User: The target is an HPt domain-containing protein from Lunatimonas, possibly a single domain of it: MESIGRHIDYDKVEEMVEGDEEFRTQLFQAIQVAIRELQDTYAKGIMLKDMDMIRQARHKIKPTLFLFGLETLNRTLSDGKRLMSAGGMDQDFSDHLRSFMGVINELQEELEKFV

The starting binder is an antibody Fv with a heavy chain (HC) and a light chain (LC): VH: QVQLQESGPGLVAPSQSLSITCTVSGFPLSDKTINWVRQPPGKGLEWLGMINLRGIATYNSALKSRLSISKDNSKSQVFLKMNSLHTDDTARYYCARMSGDYLDYWGQGTTVTVSS VL: DIVLTQSPASLSASVGETVTITCRASGNIRLYVAWYQQKQGKSPQLLVYYAFLLEDGVPSRFSGSGSGTQYSLKINSLQPDDFGSYYCQHNDNGTTFGGGTKLEIK

Backbone model:
């Protein structure tokens, strides 16, 4: 799958599915659900200044980040973690959220090509 | 640099069909969902439908029986067809690009008048 | 399907005033709402997405808020350029718009 994808490590996907097309589709569908849940919970956590909600969202997505090599999303979440650790929740997170939403949108568009 | 431009017939008779072309530039049409929206004179925005990256169209349920949306990625063109026109179909017709759930770039629109 | 109800349908205000436009959804839309501005004779332009994020280039006197089924667009210190129509929007495998709010100079 020589794709122009920016977000998914397709070698890791192929290692996991070993040519099973139905399983590949099921995995991409599962990633879509996980990404939408992350979007809902992470952004809401920031709006509410709820660090527990944010931590839970980061924790829940970690297996997906690792298994599918979602490096850009992982960096974006790590950047958010550093901002929150350094300055607390009383900062303006608008620029971070725009970056996060942009990465989520790109990833969702990439996934949509396969489901 | 992102641009969308609608081209349509201007004046159409009742019971005939409407065809509008949206030509896009500044992004690959294969990467984005394109929406069609219309606005009758002095009225609000009405969503007509959209075509996703894979070429699958979704339609406003009230208009579905009369609408067809298709595209040609290689020409960067999206096509709207509406059959069985009424005078109530007189409107300005827009195409718009979707990023996430939101319409971030709009064409200038093209006015279609349905009149005897 | 979600229905969006905007209020008021029209509003007159003076330059310098603060106004609030509301959008009520028929079900929980989880902050997935956008606001568009349409000036007379022009195409709509995205102002706010995800309930509260300003599109690039939008002045900070615009702000969005809300949760669940109730959302608002607030315009502080109205400028002459702010007069026109405003629409809320939601997408869930299909787009719906509110009925619009026409903001007129008093």
């Amino acid at each position: 799958m020589e794709s122009i994808g920016r977000h998914i490590d397709y070698d890791k996907v192929e290692e996991m599915v070993e040519g099973d097309e139905e399983f590949r589709t099921q995995l991409f569908q599962a990633i879509q659900v996980a990404i939408r849940e992350l979007q809902d919970t992470y952004a809401k956590g920031i709006m509410l200044k709820d660090m527990d909600m944010i931590r839970q969202a980061r924790h829940k997505i970690k297996p997906t980040l690792f298994l599918f090599g979602l490096e850009t999303l992982n960096r974006t979440l790590s950047d958010g973690k550093r901002l929150m650790s350094a300055g607390g929740m009383d900062q303006d997170f608008s620029d971070h959220l725009r970056s996060f939403m942009g990465v989520i949108n790109e990833l969702q568009e990439e996934l949509e090509k396969f489901v | 640099q992102v641009q969308l431009q609608e081209s349509g017939p201007g004046l159409v008779a009742p019971s005939q069909s409407l065809s509008i072309t949206c030509t896009v530039s500044g992004f690959p049409l294969s990467d984005k969902t394109i929406n069609w929206v219309r606005q009758p004179p002095g009225k609000g925005l009405e969503w007509l439908g959209m075509i996703n990256l894979r070429g699958i169209a979704t339609y406003n349920s009230a208009l579905k029986s009369r609408l067809s949306i298709s595209k040609d990625n290689s020409k960067s063109q999206v096509f709207l067809k509406m059959n069985s026109l009424h005078t109530d179909d007189t409107a300005r017709y827009y195409c718009a690009r979707m990023s996430g759930d939101y319409l971030d770039y709009w064409g200038q629109g093209t006015t279609v008048t349905v009149s005897s | 399907d979600i229905v969006l109800t905007q209020s008021p349908a029209s509003l007159s205000a003076s330059v310098g005033e603060t106004v609030t436009i509301t959008c009520r959804a028929s079900g929980n839309i989880r902050l997935y709402v956008a606001w568009y501005q349409q000036k007379q004779g022009k195409s709509p332009q995205l102002l706010v997405y995800y309930a509260f994020l300003l599109e690039d280039g939008v002045p900070s006197r615009f702000s969005g808020s809300g949760s669940g089924t109730q959302y608002s667009l607030k315009i502080n210190s109205l400028q002459p350029d702010d007069f026109g129509s405003y629409y809320c929007q939601h997408n869930d495998n299909g787009t719906t718009f509110g009925g619009g709010t026409k903001l007129e100079i008093k």

Where does it sit on the target?

Advisor: It lies across a mostly helical surface. The HC loops meet charged target residues, including Arg36, Glu109 and Lys113. The LC loops cover the target's Asp40 and a hydrophobic patch formed by Ala43, Met47, Leu97 and Met101.

All structures and effects on binding here come from computer predictions, not measurements. Binder residues carry HC or LC and are numbered sequentially along each chain, while residues without a chain label belong to the target. Each variant is compared with its parent, the best design so far.

User: Briefly, what does HC proline 28 to serine do to binding?

Advisor: It has essentially no predicted effect, so the parent stays. Neither proline nor serine keeps a steady contact with the target from this CDR-H1 position.

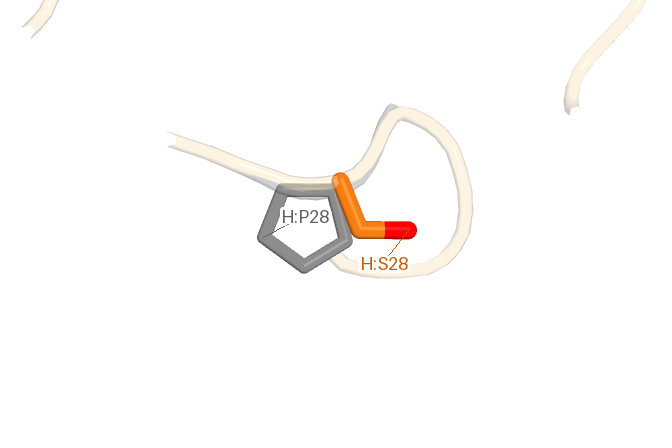
HC proline 28 to serine, with the old side chain gray and the new one orange; target residues, blue in these close-ups, are too distant to appear here. Dashes in these pictures mark polar contacts in a single prediction; only those that persist from model to model count as bonds in the text.

User: Is combining HC lysine 32 to tyrosine, HC asparagine 52 to aspartate and LC phenylalanine 52 to threonine bad news for binding?

Advisor: Yes, the prediction is far worse, and the changes are dropped. In the parent, HC Lys32 forms a salt bridge with Glu109, HC Asn52 grazes Glu112, and LC Phe52 rests against Met47 and Leu97. The variant cannot be placed reliably on the target. Losing a charge pair, putting an acid near a glutamate and shrinking a hydrophobic contact could each hurt, but their effects cannot be separated.

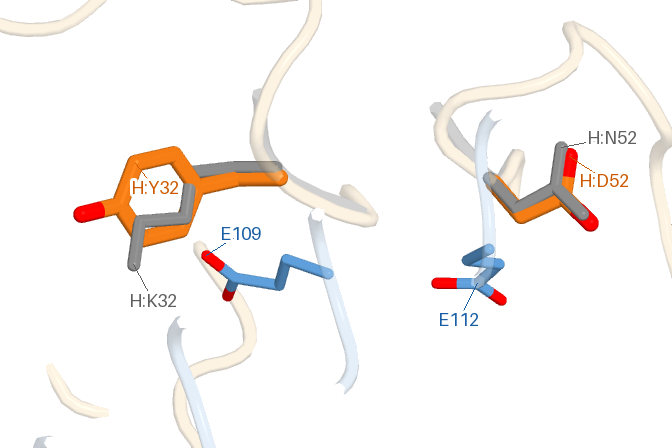
HC lysine 32 to tyrosine and HC asparagine 52 to aspartate, laid onto the parent's pose beside target Glu109 and Glu112.

User: What would you expect from HC aspartate 101 to tyrosine?

Advisor: Expect much weaker binding, so the parent stands. HC Asp101 in CDR-H3 makes a salt bridge with Arg36, and with tyrosine no dependable binding arrangement emerges. A bulky neutral ring probably cannot stand in for a small acid facing that positive charge.

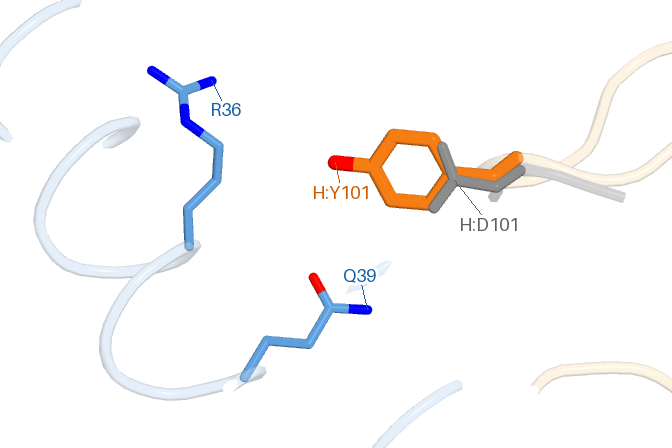
HC aspartate 101 to tyrosine, with target Arg36 and Gln39.

User: Would the HC glycine 100 to alanine variant bind less well than the parent?

Advisor: Yes, far less well in the prediction, and glycine stays. HC Gly100 only brushes Asn105 and Glu109, yet an added methyl group leaves the binder's placement uncertain. Such faint contacts do not explain the loss. CDR-H3 may need a backbone shape that glycine adopts easily, or it may lack room for a side chain here.

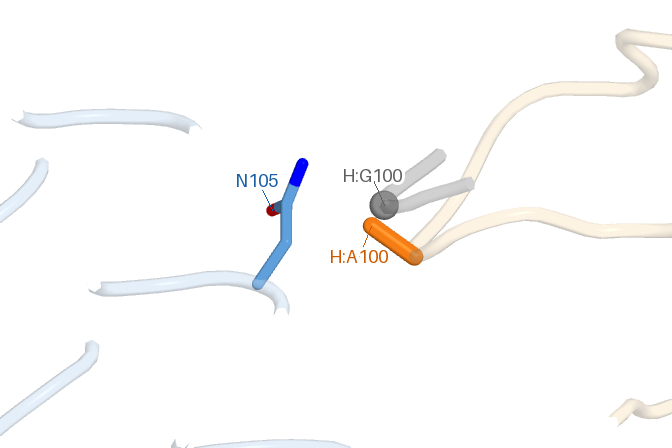
HC glycine 100 to alanine, with target Asn105.

User: In brief, how do HC arginine 54 to lysine, LC tyrosine 49 to lysine and LC tyrosine 50 to threonine together affect binding?

Advisor: They are predicted to impair it severely, and none is kept. In the parent, HC Arg54 lies against Glu112, Lys113 and Val115 and hydrogen bonds to the Val115 backbone. LC Tyr50 covers Ala43 and Met101, while the framework residue LC Tyr49 just reaches Arg98. The variant yields no trustworthy complex. Lysine may not reproduce arginine's reach and hydrogen bonding, and removing both rings may cost packing, but no single change can be blamed.

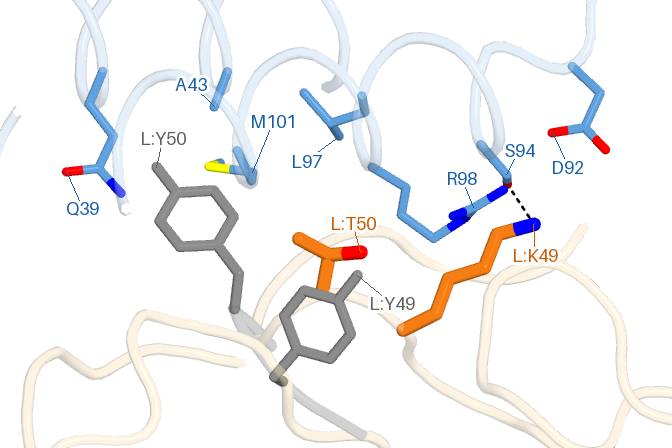
LC tyrosine 50 to threonine and LC tyrosine 49 to lysine, with target residues including Ala43, Leu97, Arg98 and Met101.

User: Is HC serine 99 to lysine with LC tyrosine 32 to lysine bad news?

Advisor: Yes, predicted binding is weaker, so the parent remains. LC Tyr32 in CDR-L1 lies along Arg36, Gln39 and Asp40 and hydrogen bonds to Asp40. Lysine trades all of that for a salt bridge to Asp40. In CDR-H3, HC Ser99 skims Asn105 and Glu109, whereas HC Lys99 skims only Asn105. The new charge pair may not repay the lost aromatic packing, though the HC change could also contribute.

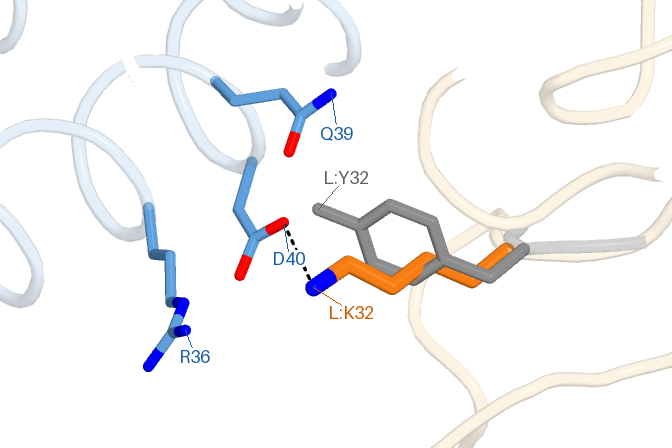
LC tyrosine 32 to lysine, with target Arg36, Gln39 and Asp40.

User: What would you expect from HC glycine 100 to aspartate, LC tyrosine 32 to histidine and LC leucine 54 to tyrosine together?

Advisor: Expect far weaker binding, and the set is discarded. The changes affect the glycine near Asn105, the tyrosine bonded to Asp40, and LC Leu54, whose backbone hydrogen bonds to Arg98. The variant's position is too uncertain to read new contacts. Since alanine alone is harmful at HC position 100, losing glycine is a plausible cause, but the LC changes may matter too.

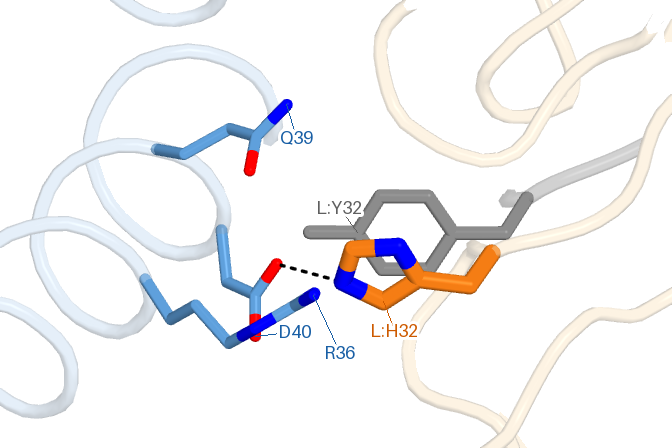
LC tyrosine 32 to histidine, with target Arg36, Gln39 and Asp40.

User: Would the LC tyrosine 50 to isoleucine variant bind less well than the parent?

Advisor: No, it is predicted to bind better, and it becomes the parent. Tyrosine at this CDR-L2 position contacts Ala43 and Met101, while isoleucine settles against Leu97 and Met101. Its neighbours also gain packing: LC Leu31 with Lys44, LC Tyr49 with Met101, and LC Phe52 with Ala43. A smaller but still hydrophobic side chain seems to let the LC fit more closely over the patch.

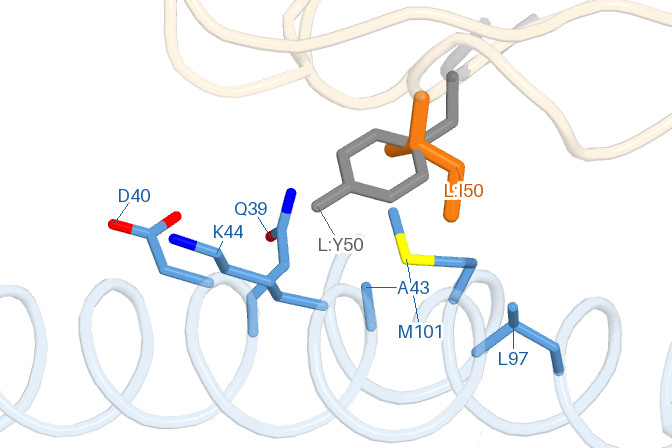
LC tyrosine 50 to isoleucine, with target residues including Ala43, Lys44, Leu97 and Met101.

User: Briefly, HC arginine 54 to valine and binding?

Advisor: It greatly impairs predicted binding, so arginine stays. In this parent, HC Arg54 in CDR-H2 leans on Lys113 and Val115 and hydrogen bonds to the Val115 backbone. The valine variant has no reliable placement. Valine is short and its side chain cannot donate a hydrogen bond, so it probably loses this hold on the end of the target chain.

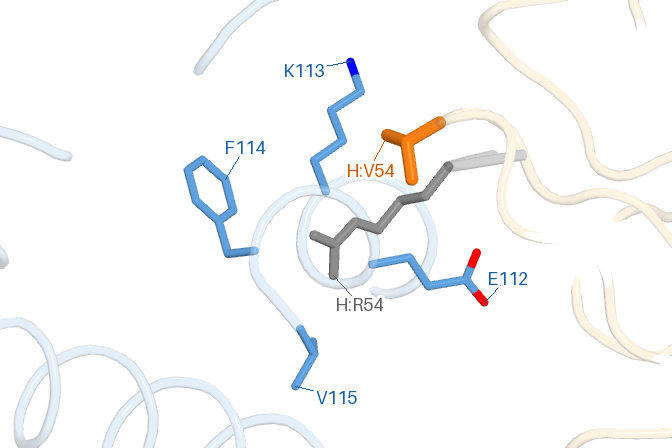
HC arginine 54 to valine, with target Glu112, Lys113, Phe114 and Val115.

User: Is LC leucine 54 to tryptophan bad news for binding?

Advisor: Yes, very bad news in the prediction, and leucine is retained. Both residues make the backbone hydrogen bond to Arg98, so the contacts do not explain the drop. The large ring may be hard to accommodate in CDR-L2.

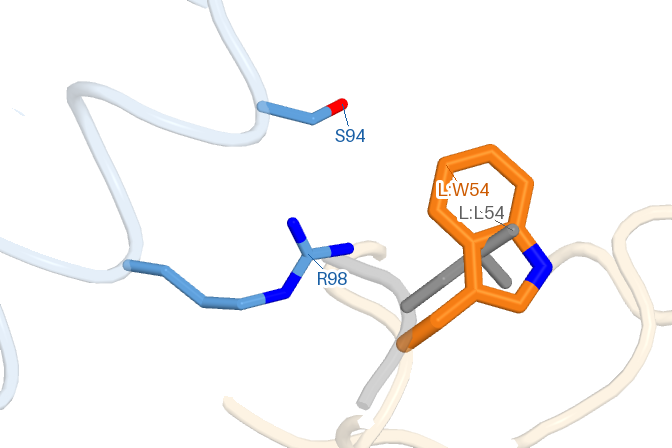
LC leucine 54 to tryptophan, with target Ser94 and Arg98.

User: What would you expect from HC serine 99 to threonine with LC glutamate 55 to alanine?

Advisor: Expect stronger binding, and both changes carry forward. Where serine only grazes Asn105 and Glu109, HC Thr99 packs against Asn105, and nearby HC Tyr102 gains a hydrogen bond to that same asparagine. LC position 55 has marginal contact with Arg98 before and after. Threonine's extra methyl may help seat CDR-H3, but neither change is tested alone, so the credit stays with the pair.

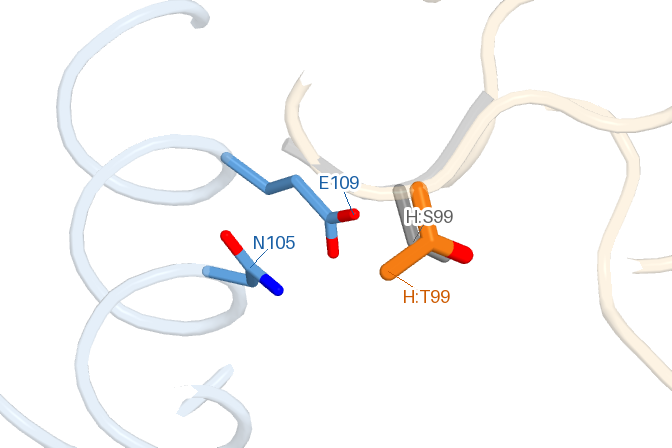
HC serine 99 to threonine, with target Asn105 and Glu109.

User: Would the LC asparagine 91 to histidine variant bind less well?

Advisor: No, about as well by prediction, and the parent is unchanged. Neither side chain engages the target consistently from this CDR-L3 position.

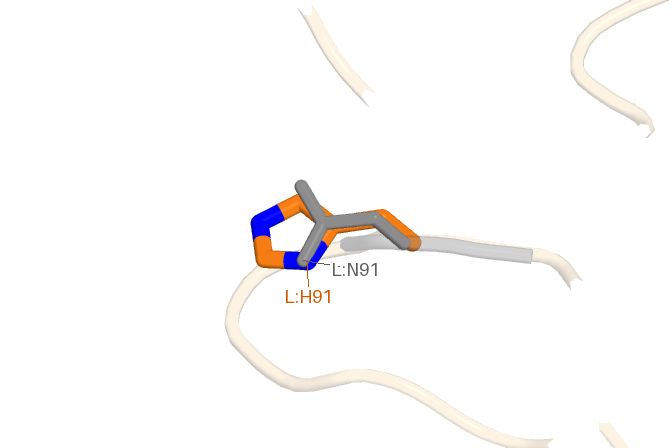
LC asparagine 91 to histidine, with no target residue near enough to draw.

User: In short, what does HC serine 30 to threonine do?

Advisor: It makes little difference to predicted binding, so serine stays. Both residues just brush Lys113 from CDR-H1, and the added methyl finds no new partner.

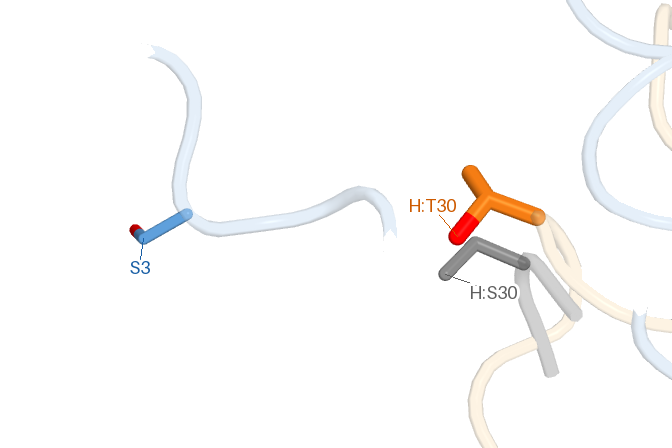
HC serine 30 to threonine, with target Ser3.

User: Is HC methionine 98 to leucine bad news?

Advisor: No, it is good news for predicted binding, and this variant is the new parent. Neither residue holds a steady target contact, so the interface offers no direct explanation. Leucine is less flexible and might support CDR-H3 from within the binder.

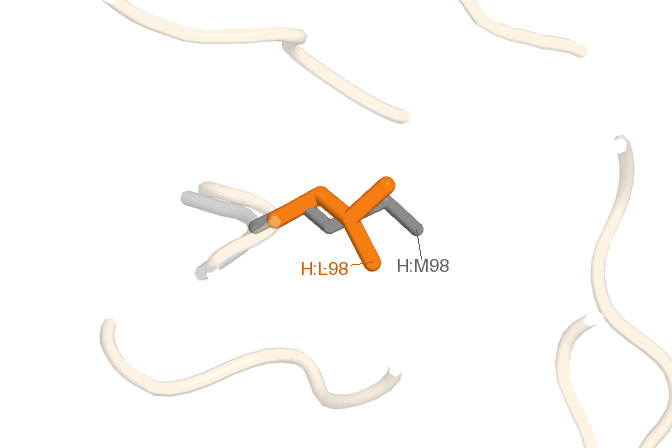
HC methionine 98 to leucine, with no target residue close enough to show.

User: What would you expect from HC proline 28 to serine, LC arginine 30 to glycine and LC asparagine 91 to histidine together?

Advisor: Expect stronger binding, and all three enter the parent. Glycine removes the salt bridge between LC Arg30 and Asp40, while neighbouring LC Leu31 gains packing against Ala43. The other two positions still lack steady contacts. Glycine may let CDR-L1 settle differently, but it is never tested alone. The other changes, each neutral in an earlier parent, could matter in combination.

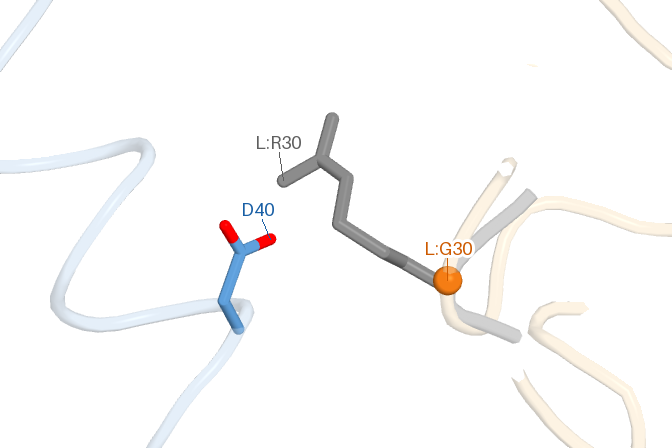
LC arginine 30 to glycine, with target Asp40.

User: Would the HC aspartate 101 to tryptophan variant bind less well than the parent?

Advisor: Yes, it is predicted to bind less well, and aspartate stays. The salt bridge to Arg36 gives way to glancing contacts with the target's Gln39 and Met101. LC Tyr32 gains a hydrogen bond to Gln39, apparently too little to compensate. As with tyrosine at this position, aromatic bulk seems a poor substitute for the charge pair.

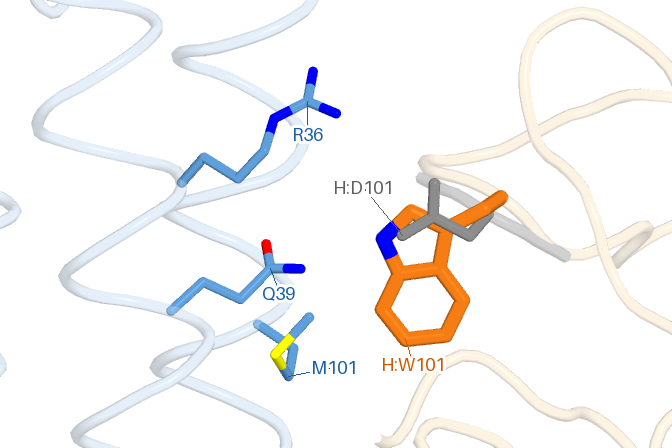
HC aspartate 101 to tryptophan, with target Arg36, Gln39 and Met101.

User: Which design is best overall?

Advisor: The best predicted design is the current parent: VH: QVQLQESGPGLVAPSQSLSITCTVSGFSLSDKTINWVRQPPGKGLEWLGMINLRGIATYNSALKSRLSISKDNSKSQVFLKMNSLHTDDTARYYCARLTGDYLDYWGQGTTVTVSS VL: DIVLTQSPASLSASVGETVTITCRASGNIGLYVAWYQQKQGKSPQLLVYIAFLLADGVPSRFSGSGSGTQYSLKINSLQPDDFGSYYCQHHDNGTTFGGGTKLEIK

It carries Ser28, Leu98 and Thr99 in the HC, and Gly30, Ile50, Ala55 and His91 in the LC. Its predicted binding is far better than the starting design's, and its interface is modelled with confidence.

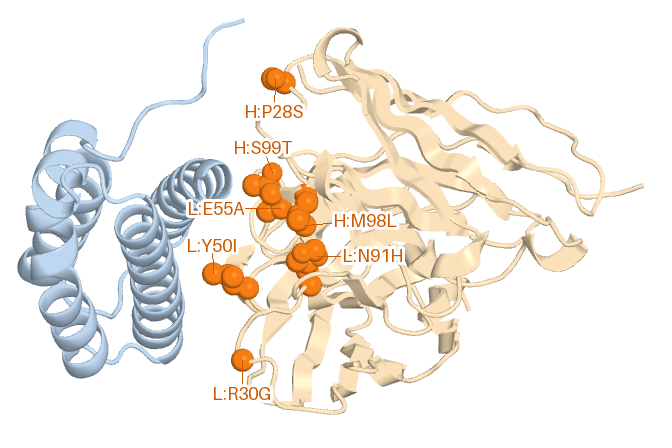
The whole final complex, with the target pale blue, the binder pale orange and the side chains that differ from the start as orange spheres.

User: What does this target want from a binder?

Advisor: The predictions favor complementary charges on the HC: HC Asp31 facing Lys113, HC Lys32 facing Glu109, and HC Asp101 facing Arg36. HC Leu53 packs along Glu109, Glu112 and Lys113, and the long HC Arg54 reaches the Val115 backbone. In CDR-H3 they favor HC Leu98 and HC Gly100, with HC Thr99 and HC Tyr102 engaging Asn105.

On the LC, they favor closely fitted hydrophobic side chains. LC Leu31, LC Tyr49, LC Ile50, LC Phe52 and LC Leu53 cover the patch around Ala43, Met47, Leu97 and Met101, with isoleucine preferred to tyrosine at LC position 50. LC Tyr32 supplies both ring packing and a hydrogen bond to Asp40, and the LC Leu54 backbone bonds to Arg98.

They disfavor aromatics in place of HC Asp101, even alanine in place of HC Gly100, valine in place of HC Arg54, and tryptophan in place of LC Leu54. A salt bridge is no guarantee of better predicted binding: one variant gains a bridge to Asp40 and fares worse, while another gives one up and fares better.